Student: The target is a PepSY domain-containing protein from Ignavibacteria: MTALKTLLLLTFVCCININAQFDIDKIMTIEFSSSSQEIKNLYQNITWEEKSSERGSSLSYYDWLEPNSLRISFSFNTKNEMTIKSITNGKRNETDAKKVFEQIKALAQNKLGKKFEEKSFFGVDLKIWKSDPRFDVLLTTKDDRASLVIAKKGSLPMI

The starting binder is this nanobody: QVQLVESGGGLVQAGGSLRLSCGASGTIFFLLSMGWYRQASGKQRELVASIAFDGSTKYADSVKGRFTISRDNAKNTVYLQMNSLKPEDTAVYYCKADALNEFGVNDYWGQGTQVTVSS

Predicted starting complex, target first:
Amino acid sequence: MTALKTLLLLTFVCCININAQFDIDKIMTIEFSSSSQEIKNLYQNITWEEKSSERGSSLSYYDWLEPNSLRISFSFNTKNEMTIKSITNGKRNETDAKKVFEQIKALAQNKLGKKFEEKSFFGVDLKIWKSDPRFDVLLTTKDDRASLVIAKKGSLPMI
Amino acid sequence: QVQLVESGGGLVQAGGSLRLSCGASGTIFFLLSMGWYRQASGKQRELVASIAFDGSTKYADSVKGRFTISRDNAKNTVYLQMNSLKPEDTAVYYCKADALNEFGVNDYWGQGTQVTVSS
């Protein structure tokens, strides 16, 4: 490989990394024991959004799963324990929700397999993966929202 | 984040009917159940009827055969059809929802709607 081709390859890799591509394996491996600060330390060049309510708090950022925007959230209960990691459509409209739903469904099935339970309620189909002892995974969509929810085992007692 | 809005309460003669409705809105990943509770003056709040995401329903013994819980498949809405109303059905009726959102599974309550059954 010529020095010019090597330089172009290195430049291309740097540009890709600057664009903060979505990585489901990174999300899945972040432990529920992680603090907000520990999570922030795993990232570079992220604009974090933080919310609080009487029911808990969340730490969120936007990412890409080309061509679509995603919203990634880490959610903490009132004892500051992380219970939920979630991946949702970044733009809240029905068109983007449908596109993102198909993308995150494909990722979930590739990562977790095709052995899932299905349930329906209020016209919403729910897919549930329960085989991992560390977490349960829920995939759902309704109206303007598609969600892949990774819940700490035991935090969703009716599942 | 999650808001419940009840409607359909009012004054009705014994033997009459009312239909309550409750809509859930806000940021919800999944609704796990919706239902109705009531509180008569000086009494504790009690379950009237509920429907869970697995399709199961529950009714208080005092309303079985007279009240029917149903849902709108296109909306996050439940209805309580109340037939053959009696004075002892007089209460404030509260909608309850158990919802999964970014803060986990929590219960949410409406502000209540008054039902008064006159003899």

Numbering each chain sequentially, where does the nanobody sit?

Tutor: Across the target's strands and adjoining loops. CDR1 and CDR2 meet a largely hydrophobic patch around target F121 and F122, while CDR3 reaches target K51, R55 and L156. All structures and outcomes here are computed, with each substitution's effect inferred from a model and never measured.

Student: Binder I28 grazes target R145, and binder V105 rests on target L156. How does I28→F/V105→N change predicted affinity?

Tutor: Predicted affinity rises, and this mutant becomes the parent. F28 finds no lasting partner, while N105 keeps L156 and hydrogen-bonds to the target's S155 backbone. That bond may explain the gain, though neither substitution is tested alone.

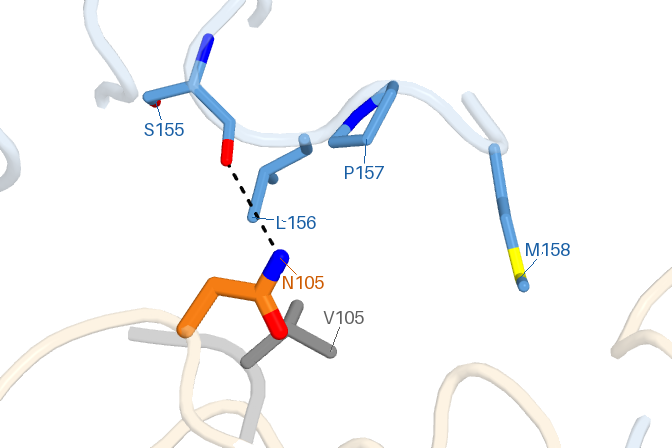
V105→N near target S155 and L156, with the old side chain gray, the new one orange and target residues blue. These views use one predicted model apiece and draw its polar contacts as dashes; only those that persist from model to model count as bonds in the text.

Student: Binder F30 lies against target V124, L126 and L138. Binder E102 forms a salt bridge with target K51 and a backbone hydrogen bond to S75. Would you expect F30→W/E102→D to help?

Tutor: No, it should hinder engagement. W30 additionally reaches target T140 and V149, and D102 pairs with target R71 in place of K51. Either the bulkier ring or the shorter acid could fit less well.

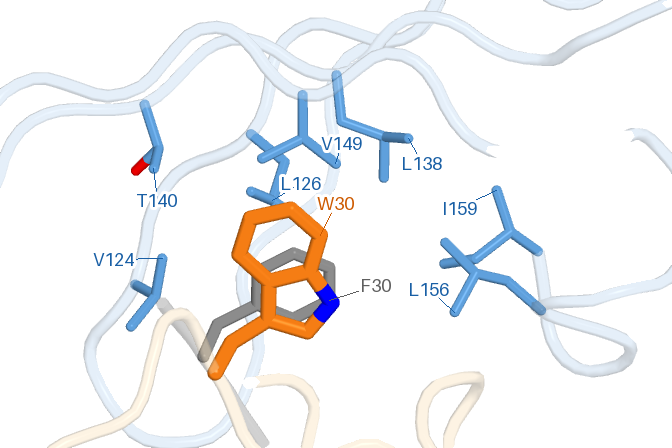
F30→W among target V124, L126, L138, T140 and V149.

Student: Binder N106 leans on target R55. Would N106→R likely compromise the hold?

Tutor: Yes, it likely would. R106 hydrogen-bonds to the R55 backbone, but binder F103 loses target S52, S53 and R55. The long, positive side chain may unsettle the loop beside the target's arginine.

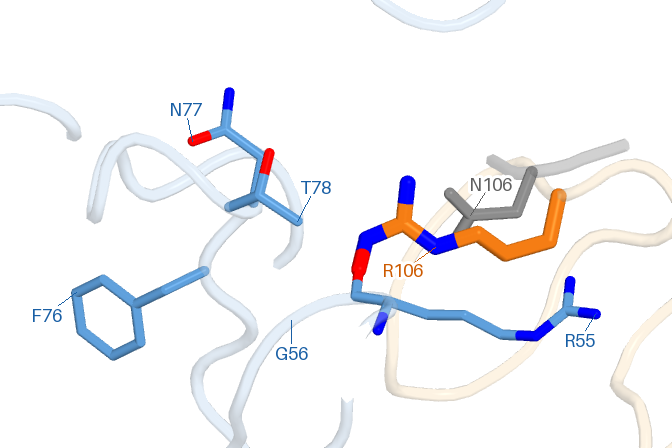
N106→R beside target R55 and G56.

Student: Binder E102 pairs with target K51. True or false: the E102→M mutant is predicted to bind less tightly than the parent.

Tutor: True, by a wide margin, and the model cannot place it reliably. Methionine has similar length but no charge, which suggests that this basic patch needs an acid.

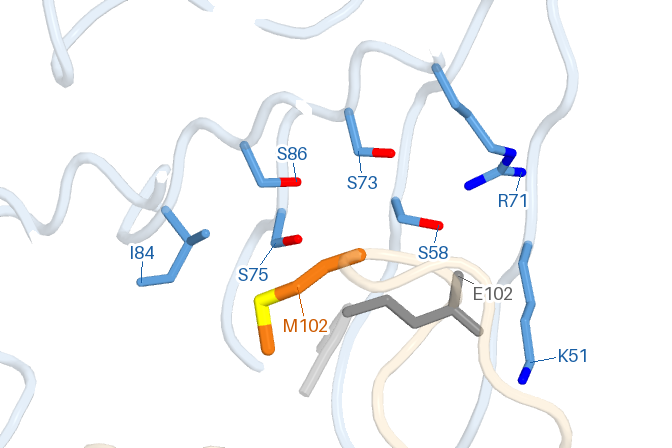
E102→M near target K51, S58, R71 and S75.

Student: Binder F30 touches target V124, L126 and L138, and binder D107 brushes target R55. What does F30→Y/D107→G do to predicted affinity?

Tutor: It falls. Y30 keeps those neighbors, and G107 makes a backbone hydrogen bond to R55. A hydroxyl in hydrophobic surroundings or a floppier CDR3 could be responsible.

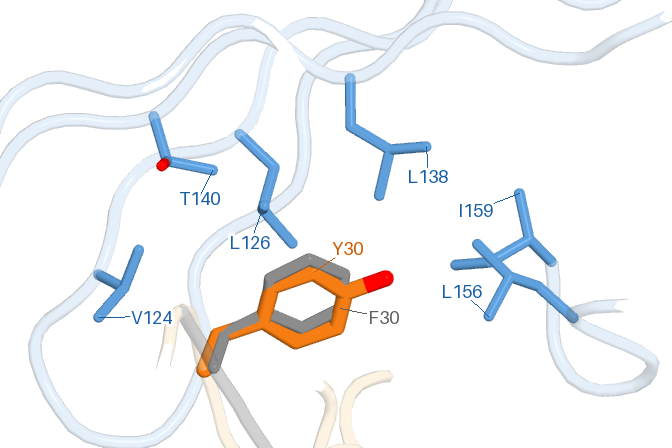
F30→Y beside target V124, L126 and L138.

Student: Binder F29 covers target S147 and V149, and binder S33 touches target M158. Should F29→L/S33→P improve engagement?

Tutor: No, it is expected to hinder it. L29 meets target R145 instead, P33 loses M158, and binder L31 leaves target F122. Losing the flat ring or constraining the backbone may shift CDR1.

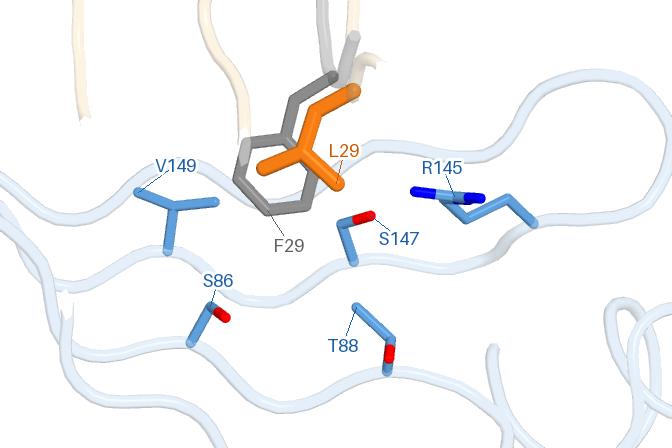
F29→L near target R145, S147 and V149.

Student: Binder A52 only skims target F121 and M158. Is A52→S likely to loosen the hold?

Tutor: Unlikely; the predicted hold stays about the same, so the parent stands. S52 still skims F121, and its small hydroxyl apparently costs and gains little.

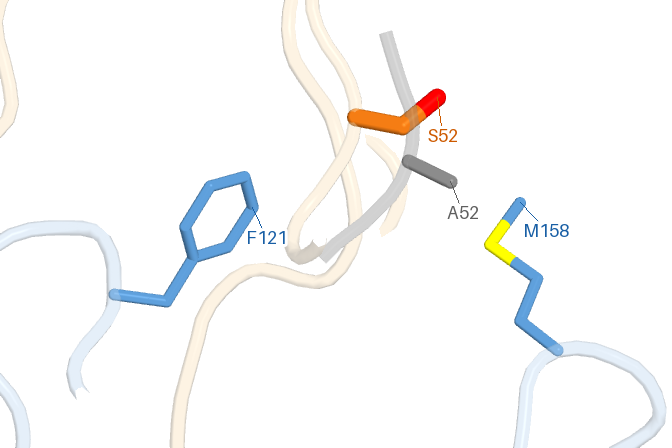
A52→S beside target F121 and M158.

Student: Binder N101 grazes target S75, and binder E102 pairs with target K51. True or false: N101→L/E102→W weakens predicted binding.

Tutor: True, greatly, with no dependable placement. Losing the acid could be sufficient, as E102→M suggests, so this says little about leucine at 101.

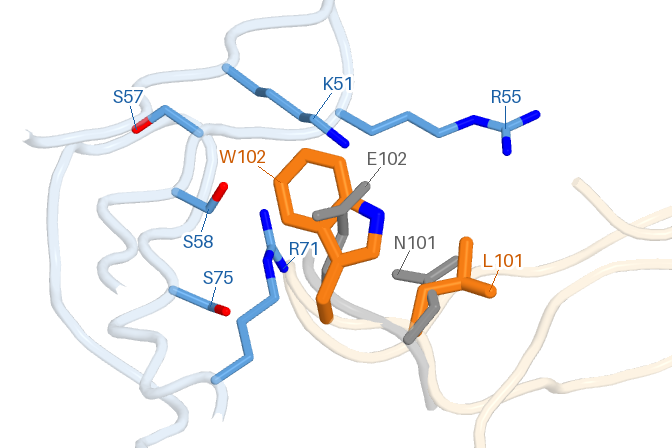
N101→L/E102→W near target K51, R55, R71 and S75.

Student: Binder L32 touches target I159. Describe predicted affinity after L32→Y.

Tutor: It holds roughly steady, and we keep the parent. Y32 lies along target P157 and M158, while binder S33 and F53 give up some contacts. The gains and losses may cancel.

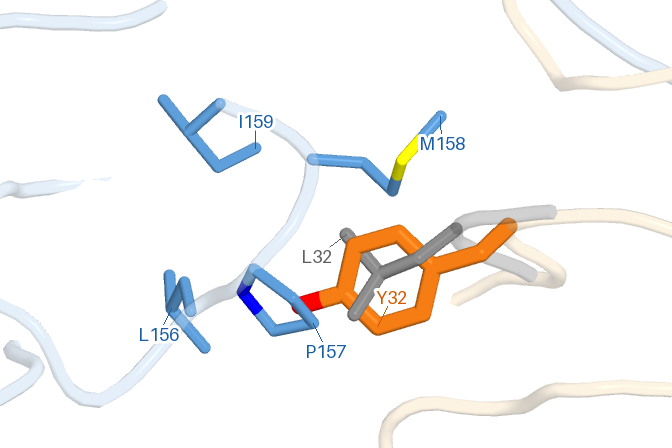
L32→Y along target L156, P157, M158 and I159.

Student: Binder F30 sits against target V124, L126 and L138, and binder S33 against M158. Would you expect F30→R/S33→P to help?

Tutor: No, it should hinder engagement severely, and the modelled arrangement is too uncertain to read. A charge would suit that hydrophobic patch poorly, though the proline may share the blame.

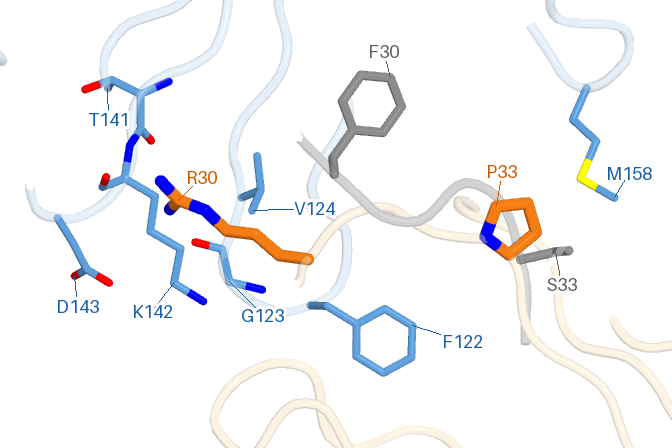
F30→R/S33→P laid onto the parent's pose, near target F122, V124, K142 and M158.

Student: Binder I51 brushes target F121, and binder Y108 rests on target R55. Would I51→T/Y108→H compromise the hold?

Tutor: Unlikely; the modelled hold is about the same, and the parent stays. T51 settles against F121, H108 only grazes R55, and binder N73 and N76 gain hydrogen bonds to target K142. These may offset contacts lost elsewhere.

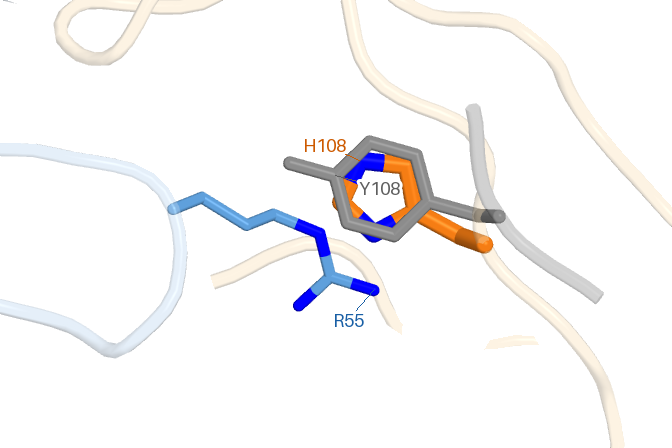
Y108→H beside target R55.

Student: Binder A52 lightly touches target F121 and M158, as binder N101 does target S75. True or false: A52→V/N101→Y should bind less tightly than the parent.

Tutor: True, far less tightly in the prediction. V52 presses on M158 and Y101 skims target R55. Both add bulk, but the contacts don't explain so large a drop.

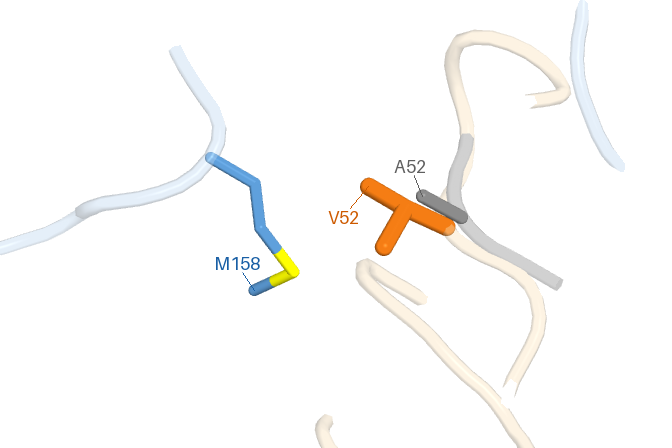
A52→V beside target M158.

Student: Binder F53 contacts target K119, F121, L126, I128 and I159. How does predicted affinity respond to F53→I?

Tutor: It rises sharply, making this mutant the parent. I53 keeps F121, L126 and I159, gives up K119 and I128, and gains M158. Binder F29 also reaches target T88. The compact, branched side chain may let the surfaces settle together better.

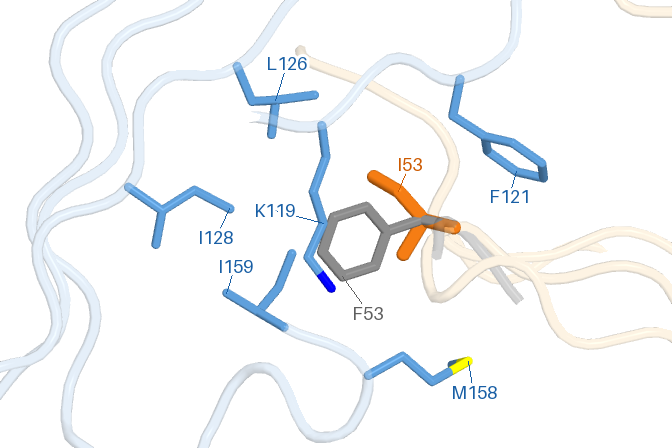
F53→I among target F121, L126, M158 and I159.

Student: Binder M34 touches target F122, and binder Y108 target R55. Would you expect M34→I/Y108→L to aid engagement?

Tutor: No, it should hinder it greatly. I34 meets target F121 as well as F122, but L108 loses R55, and the binder's framework R71 leaves F122. Rearrangement around F122 or losing the ring beside R55 could each matter.

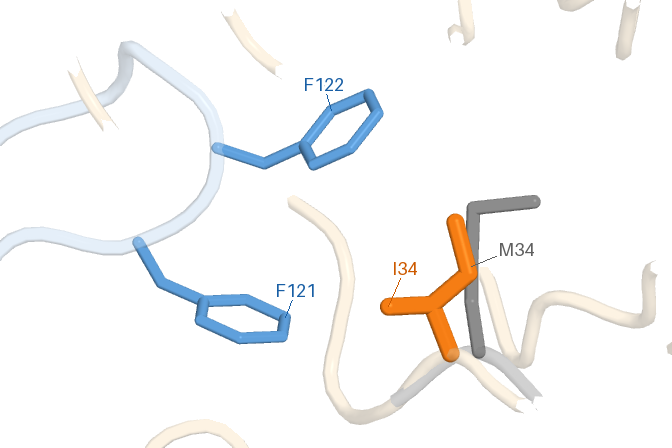
M34→I beside target F121 and F122.

Student: Binder L31 lies against target F121 and F122, and binder S33 against M158. Would L31→V/S33→T likely weaken the hold?

Tutor: Yes, it is predicted to. V31 keeps both rings, T33 only brushes F121 and M158, and binder F29 loses target T88. Branching close to the backbone might reshape CDR1.

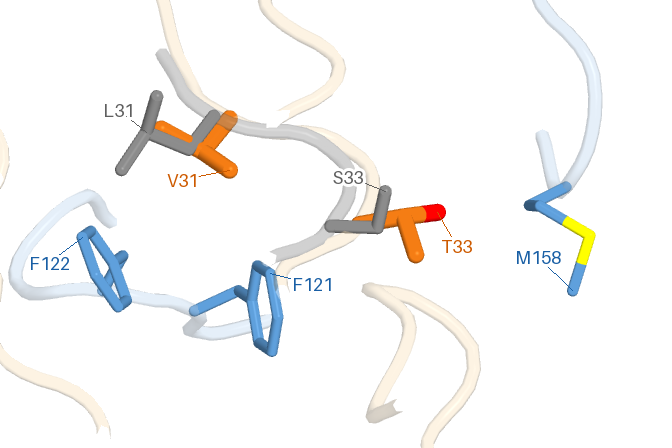
L31→V/S33→T near target F121, F122 and M158.

Student: Binder G104 skims target S75, T83 and I84. True or false: the G104→E mutant is expected to bind less tightly.

Tutor: True, much less tightly. E104 finds no stable partner, binder E102 loses its salt bridge to target K51, and binder F103 leaves target S53. Glycine probably allows a turn or close approach that glutamate cannot.

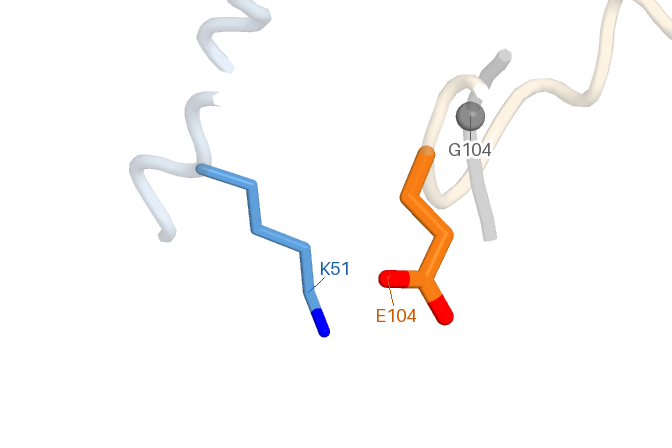
G104→E near target K51, with the parent laid onto the new pose.

Student: Binder I53 contacts target F121, L126, M158 and I159, and binder Y108 contacts R55. What happens to predicted affinity with I53→V/Y108→D?

Tutor: It falls steeply, and the binder docks differently. V53 meets target L156 instead, and D108 makes no lasting contact. Valine may underfill the original site, or the lost tyrosine may matter more.

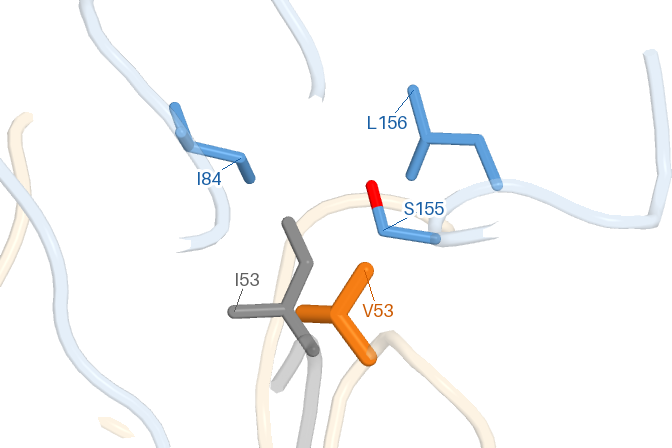
I53→V near target I84, S155 and L156, with the parent laid onto the new pose.

Student: Binder N106 rests on target R55. Would you expect N106→E to help?

Tutor: No, it should hinder engagement badly. E106 touches R55 without forming a salt bridge, while binder N105 loses target L156 and binder Y108 loses R55. Since arginine also fares worse here, length may matter more than charge.

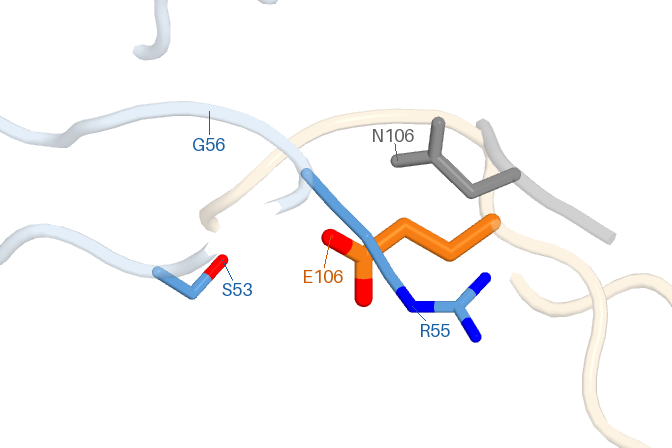
N106→E near target S53, R55 and G56.

Student: Which design comes out best overall?

Tutor: The one carrying I28→F/F53→I/V105→N, with a confidently modelled interface and far stronger predicted binding than the start: QVQLVESGGGLVQAGGSLRLSCGASGTFFFLLSMGWYRQASGKQRELVASIAIDGSTKYADSVKGRFTISRDNAKNTVYLQMNSLKPEDTAVYYCKADALNEFGNNDYWGQGTQVTVSS

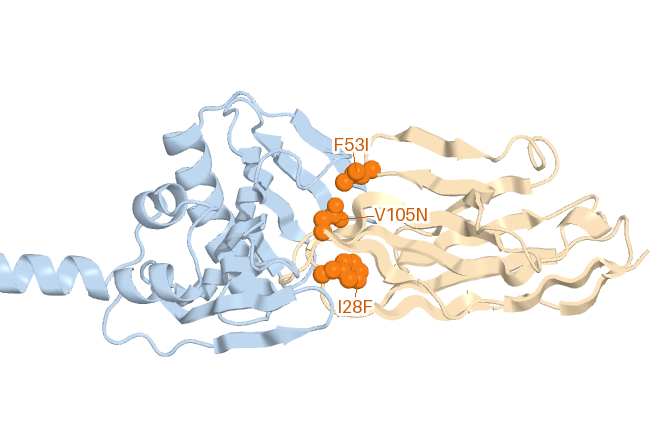
The final complex, with the target pale blue, the binder pale orange and side chains that differ from the start as orange spheres.

Student: So what does this target want from a binder?

Tutor: The predictions favor hydrophobic side chains that fit closely. Binder F29 covers target S147 and V149, and F30 meets V124 and L126. Binder L31 and M34 lie against target F122, while isoleucine at 53, the clearest single gain, suits the patch around F121 and M158 better than phenylalanine.

In CDR3, they favor glutamate at 102, facing target K51 and R71, with F103 along the target's K51 to S57 stretch and glycine at 104. Asparagine is favored at 106 and perhaps at 105, and a ring at 108 beside target R55. Binder positions 32 and 52 tolerate tyrosine and serine respectively, without predicted gain.

They argue against removing the acid at 102, putting glutamate at 104, or placing long, charged residues at 106. Replacing F30, putting proline at 33 and dropping the ring at 108 also look unfavorable, though those changes appear only in combinations.